The target was a glycosyltransferase 2-like domain-containing protein from a Spirochaetota bacterium.

Target sequence: MKPHGDTTVTVEGIVVRSKPRYSSNPEGIKNNWEQILKGASGLDRWILWADTDESFALTPEALEKVESFAASLKEHRCIALIFTVSNPIMPFYISKIKAVIGIPFFSSESGEEIKDFITQISTKN

Starting minibinder sequence: MEEEDEEEREERIRIFLLAMDEMVEYAEGGDDETLEYAIETLDRYIERNPELKEPIERHKRKLEEILERRRRRR

However plausible they seem, all structures and binding effects here were computed, not measured.

Once E22K, M23I and T34L were introduced into the binder, its predicted interaction with the target stayed about as strong, so the starting design remained the baseline. On helix 2, L34 kept threonine's contacts with target P91 and F92 and reached S95. On helix 1, I23 held target F92 but lost I89, and K22 let go of P60. With other packing also shifting, gains and losses may have cancelled.

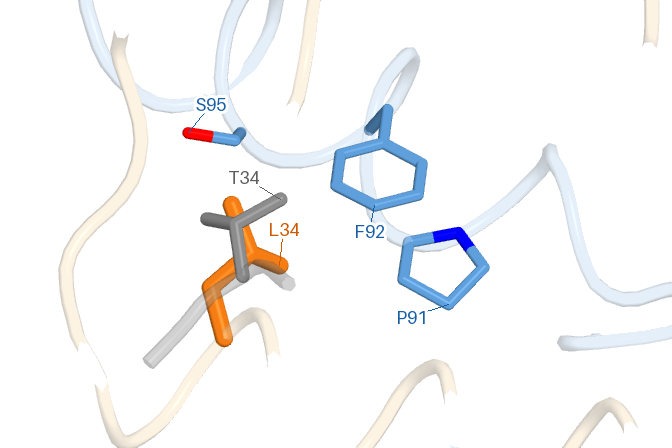
T34L beside target P91, F92 and S95, with the old side chain gray, the new one orange and target residues blue. Here and below, any dashes link polar atoms that lie close in one sampled model; only those that persist from model to model count as bonds in the text.

With M20Q, M23K and L42K in place, predicted binding was far worse than the baseline's, and no reliable complex emerged. The original side chains had covered target P88, I89 and F92, a nonpolar patch where polar or charged groups would probably be costly to bury.

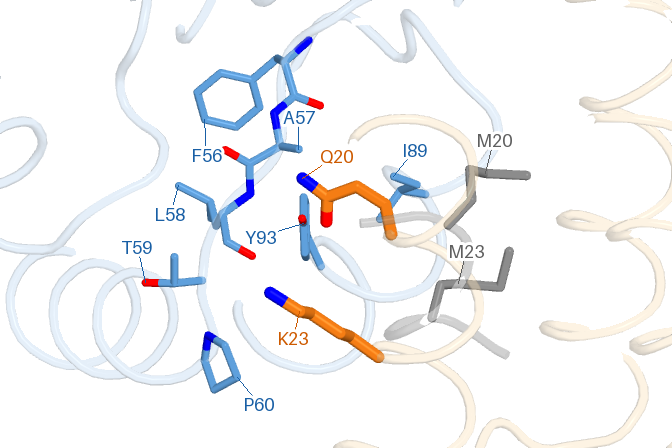
M20Q and M23K, laid onto the earlier pose, near target A57, P60 and I89.

The M20I, R48N, N49H mutant was expected to bind far less avidly than the baseline. Its placement was uncertain. Binder R48 had formed a salt bridge with target E54 and a hydrogen bond to the S86 backbone, while N49, in the adjoining loop, had hydrogen-bonded to E54. Short, neutral N48 presumably could not replace arginine.

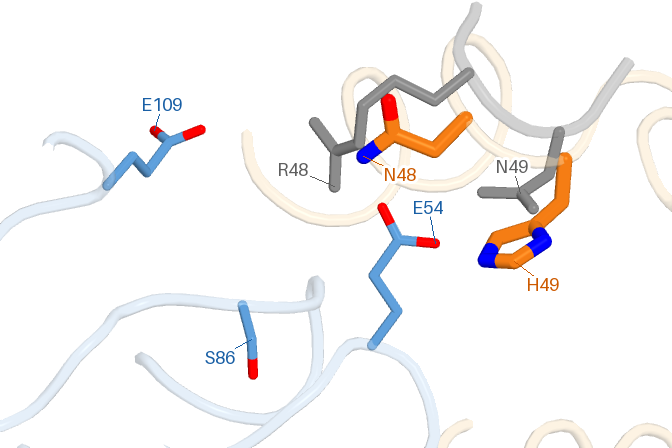
R48N and N49H, laid onto the earlier pose, near target E54 and S86.

Versus the baseline, the E22T, M23G, R48K mutant was probably a much weaker binder, and it could not be positioned dependably. Glycine removed the side chain that had covered target I89 and F92, and tends to destabilize helices. Lysine kept arginine's charge but offered less reach for hydrogen bonding.

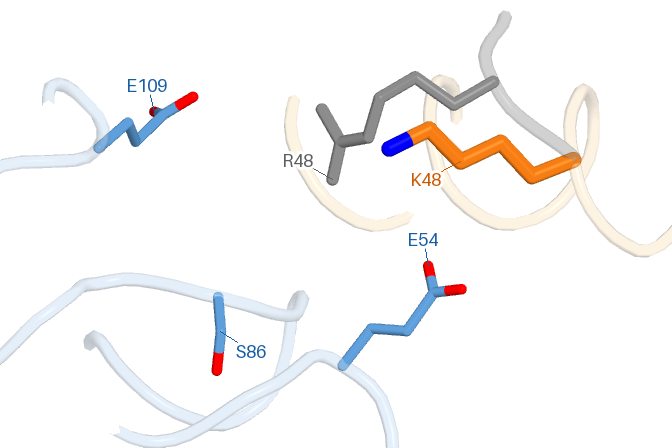
R48K near target E54, S86 and E109.

Together, E8Y, A19F and Y26I on helix 1 were predicted to be highly detrimental to binding, leaving no trustworthy pose. Binder E8 and Y26 had lacked steady target contacts, and A19 had only grazed target A57 and I89. Phenylalanine may have crowded that spot, but the old contacts explained little.

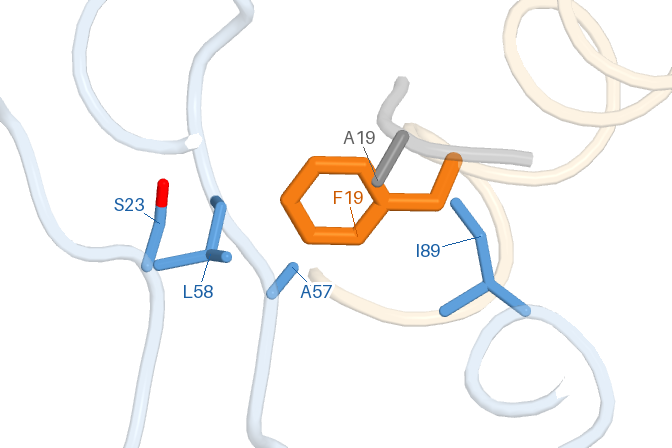
A19F near target A57, L58 and I89.

Once Y45N, N49K and L63Q were introduced, the modelled interaction weakened sharply and its geometry became uncertain. The ring of binder Y45 had rested against target E54, N87 and P88, more surface than asparagine could likely cover. Binder L63, on helix 3, had merely brushed target F92, but may have supported the binder's core.

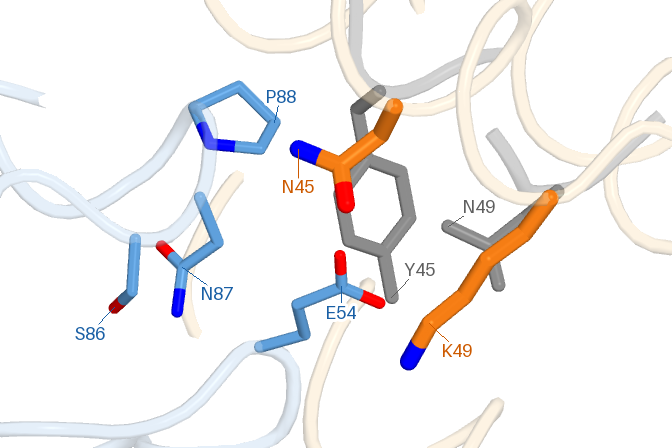
Y45N and N49K, laid onto the earlier pose, near target E54, N87 and P88.

With E22W, A27M and Y45K in place, the target was predicted to be engaged far more poorly, with no credible arrangement. Bulkier residues replaced E22 and A27, which had touched target P60 and F92 respectively. A flexible lysine was also probably a poor substitute for the flat ring at binder position 45.

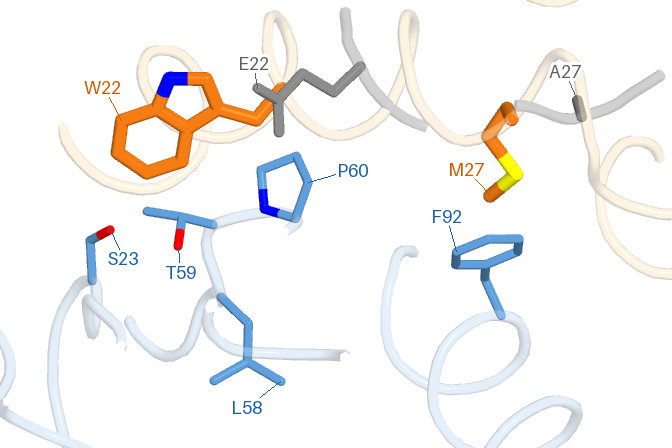
E22W and A27M near target P60 and F92.

The E8Q, R12D, L42I mutant was expected to bind more avidly, and it became the baseline. The swapped residues' contacts did not explain why: Q8 made no steady contact, D12 lost arginine's hydrogen bond to target S55, and I42 met P88 as leucine had. In this model, binder Y26 also hydrogen-bonded to target K96, and Y45 to the backbone of target E54.

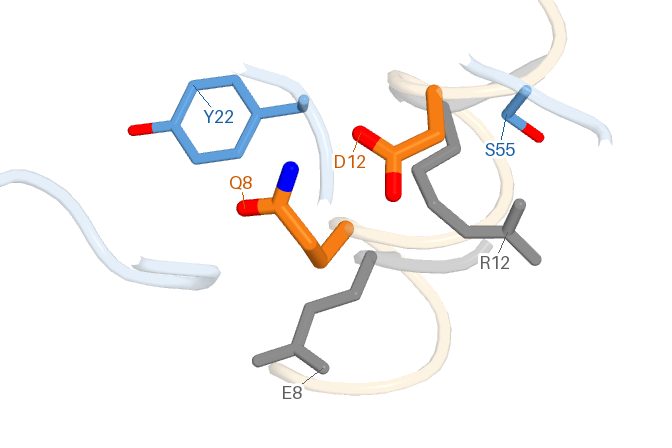
R12D and E8Q near target Y22 and S55.

Versus this new baseline, the M20L, Y26N, A38S mutant was probably an equally good binder, and it was not carried forward. The hydroxyl of S38, on helix 2, added a hydrogen bond to the target's P88 backbone while keeping contact with P91 and F92. Perhaps offsetting this, L20 retained only target I89, and N26 lost K96.

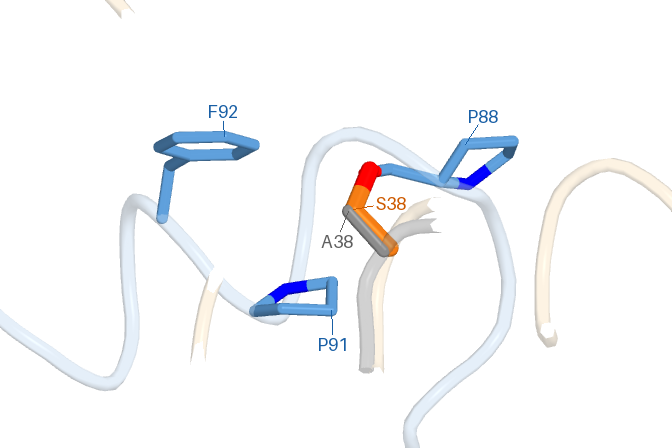
A38S beside target P88, P91 and F92.

Y26W, I42E and L63W together were likely detrimental to binding, relative to the baseline. Yet W26 spread across target P60, L63, Y93 and K96, and binder W63 reached target P88 and F92. That extra packing may have been outweighed by losing the hydrogen bond to K96 or by pressing charged E42 against nonpolar target P88.

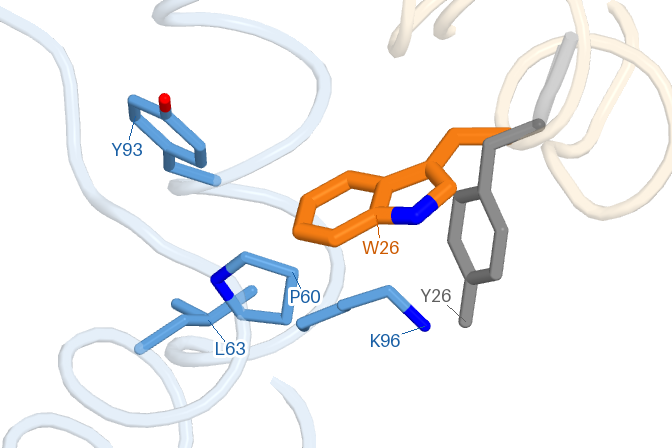
Y26W among target P60, L63, Y93 and K96.

Once A19G, L35I and R48W were introduced, the predicted interaction weakened greatly. I35 still met target F92, and G19 still skimmed I89. W48, however, lost the links to target E54 and S86, and binder N49 released E54 too. The loss of this polar network was a plausible cause.

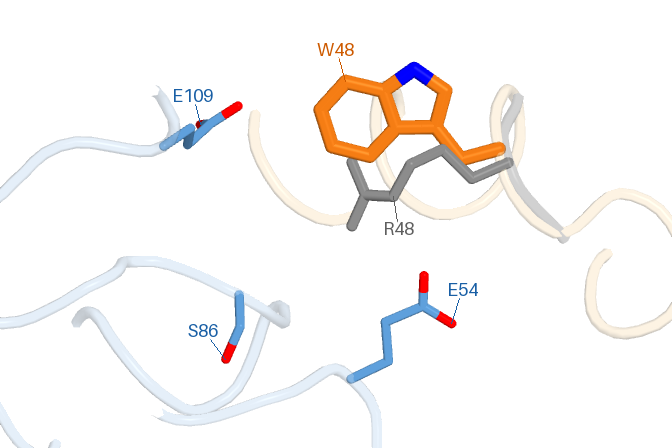
R48W near target E54, S86 and E109.

With M23Q, R44N and Y45K in place, computed binding fell far below the baseline's, and no convincing pose remained. Neutral asparagine could not reproduce binder R44's salt bridge with target E109. The other swaps removed the Y45 ring and made the side chain facing target I89 and F92 polar, both probably unfavorable.

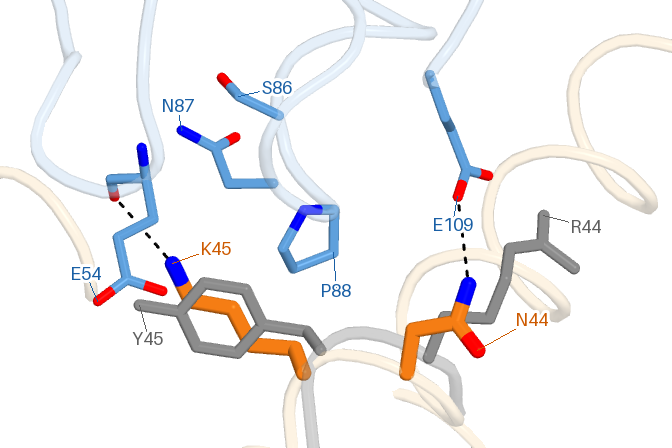
Y45K and R44N near target E54, N87, P88 and E109.

The F16M, Y45F, R48H mutant was expected to bind far less avidly than the baseline. M16 traded target S55, N87 and I89 for A57. F45 preserved the ring's packing but, lacking a hydroxyl, lost the hydrogen bond to the target's E54 backbone, and H48 made no lasting contact. New packing by binder M20 and M23 apparently could not compensate.

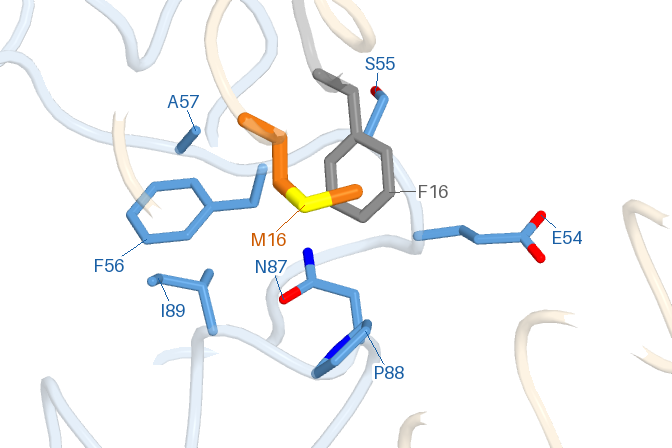
F16M near target S55, A57, N87 and I89.

Versus the baseline, the M20L, Y45T, R48E mutant was probably a far weaker binder, and its pose was unresolved. M20L had been tolerated in an earlier combination, which pointed toward the other swaps. Threonine removed the aromatic ring, and glutamate put a negative charge where it could repel target E54.

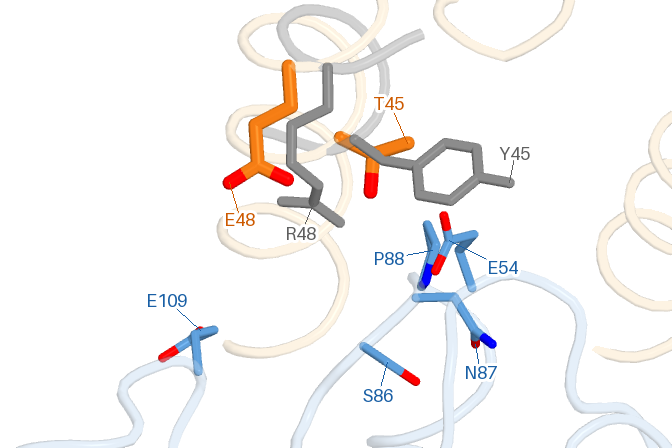
Y45T and R48E near target E54, S86 and P88.

A19L, Y37T and R48K together were predicted to harm binding severely. L19 gained no firm contact, and T37 kept target P91 but lost V85. K48 preserved the salt bridge with target E54 but not the bond to the S86 backbone, while binder Y45 and N49 lost their hydrogen bonds to E54. Positive charge alone seemed insufficient here.

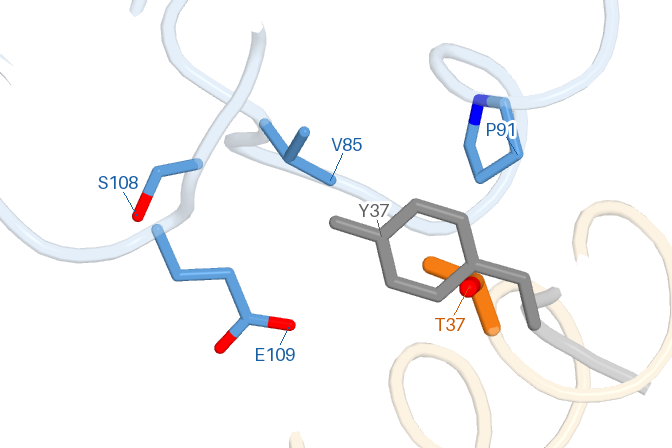
Y37T near target V85 and P91.

Once L35W, Y37K and T41Y were introduced, the modelled interaction weakened markedly and the binder shifted on the target. These helix 2 positions had rested on target V85, N87, P88, P91 and F92, and none kept a steady contact. The larger rings at 35 and 41 may not have fitted the close-packed face.

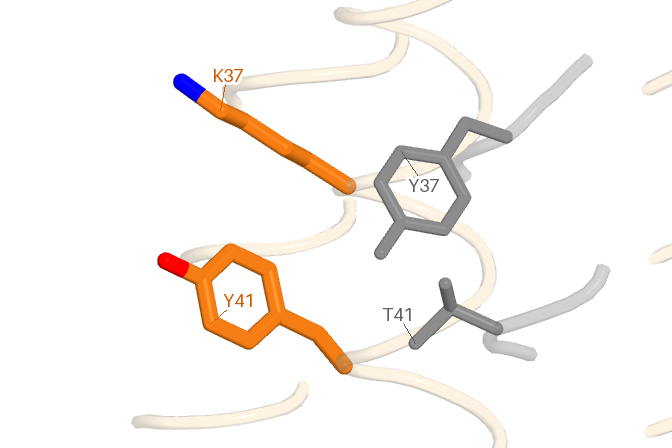
T41Y and Y37K, with the old binder laid onto the new pose and no target residue close enough to draw.

With F16V, Y26E and L35I in place, the target was predicted to be engaged much worse than by the baseline. E26 formed a salt bridge with target K96, and I35 stayed on F92. The smaller V16 kept target S55 and I89 but lost N87, suggesting that it filled phenylalanine's space poorly.

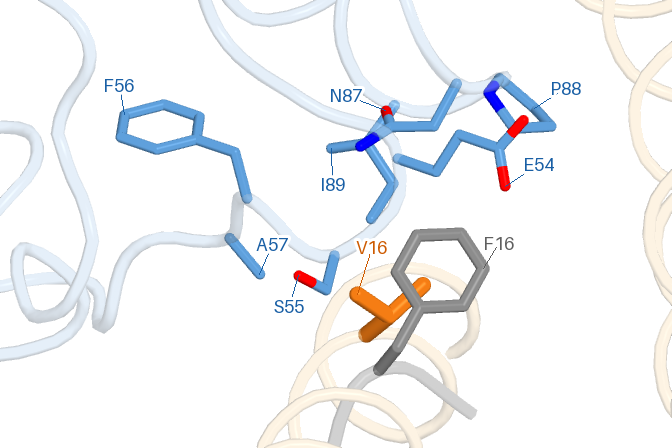
F16V near target S55, N87 and I89.

The F16Y, Y26W, T34N mutant was expected to bind much less avidly than the baseline. Y16 added target F56 and A57, W26 moved from K96 to F92, and N34 lost F92. Helix 1 gained contacts elsewhere, but binder Y45 and R48 lost their hydrogen bonds to the target's backbone. Gains on one helix may have come at the other's expense.

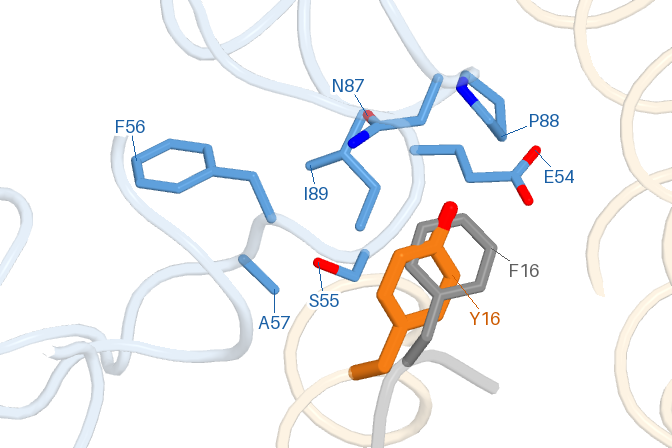
F16Y near target S55, F56, A57, N87 and I89.

Versus the baseline, the E3G, Y26E, A38S mutant was probably the stronger binder, and it became the new baseline. S38 again hydrogen-bonded to the target's P88 backbone while packing against P91 and F92. Neither G3 nor E26 held a steady target contact. The added bond was a plausible contributor, but A38S was never tested alone, and its earlier combination had been neutral.

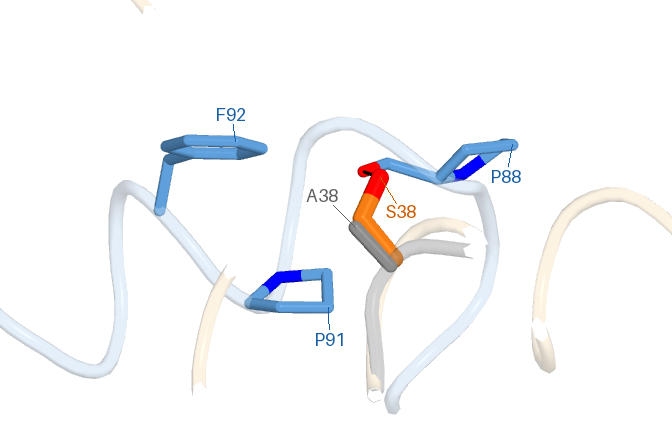
A38S against target P88, P91 and F92.

This mutant was the overall best, carrying E3G, E8Q, R12D, Y26E, A38S and L42I. It had a confidently modelled interface and was predicted to bind far better than the starting design.

Final sequence: MEGEDEEQREEDIRIFLLAMDEMVEEAEGGDDETLEYSIETIDRYIERNPELKEPIERHKRKLEEILERRRRRR

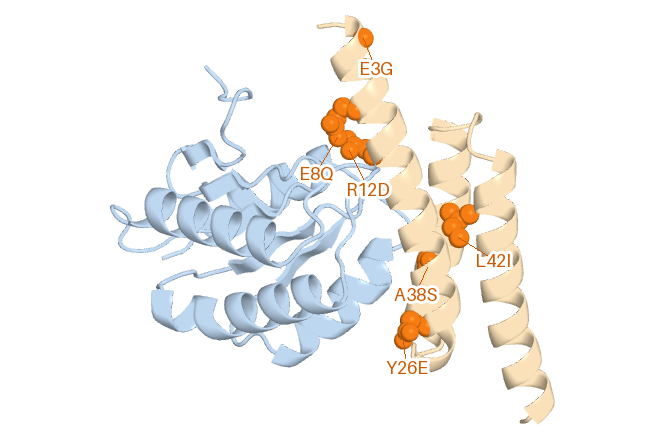
The final complex, with the target pale blue, the binder pale orange and the side chains that differ from the start as orange spheres.

Overall, the predictions favored close, largely nonpolar coverage of target P88, I89, P91 and F92. On the binder, that meant phenylalanine at 16, hydrophobic side chains at 20, 23, 35 and 42, and tyrosine at 37. Compact residues suited 19, 27 and 41, and serine at 38 combined small size with a hydrogen bond to the target's backbone.

Beside that patch, the predictions favored binder Y45, R48 and N49 around target E54, with R48 also reaching S86 and R44 pairing with E109. Every mutant that replaced F16, Y45 or R48 fared far worse, even with similar side chains, although other swaps always came along. The models argued against disturbing those residues, burying charge at 23 or 42, or crowding helix 2 with large rings for the sake of more contact.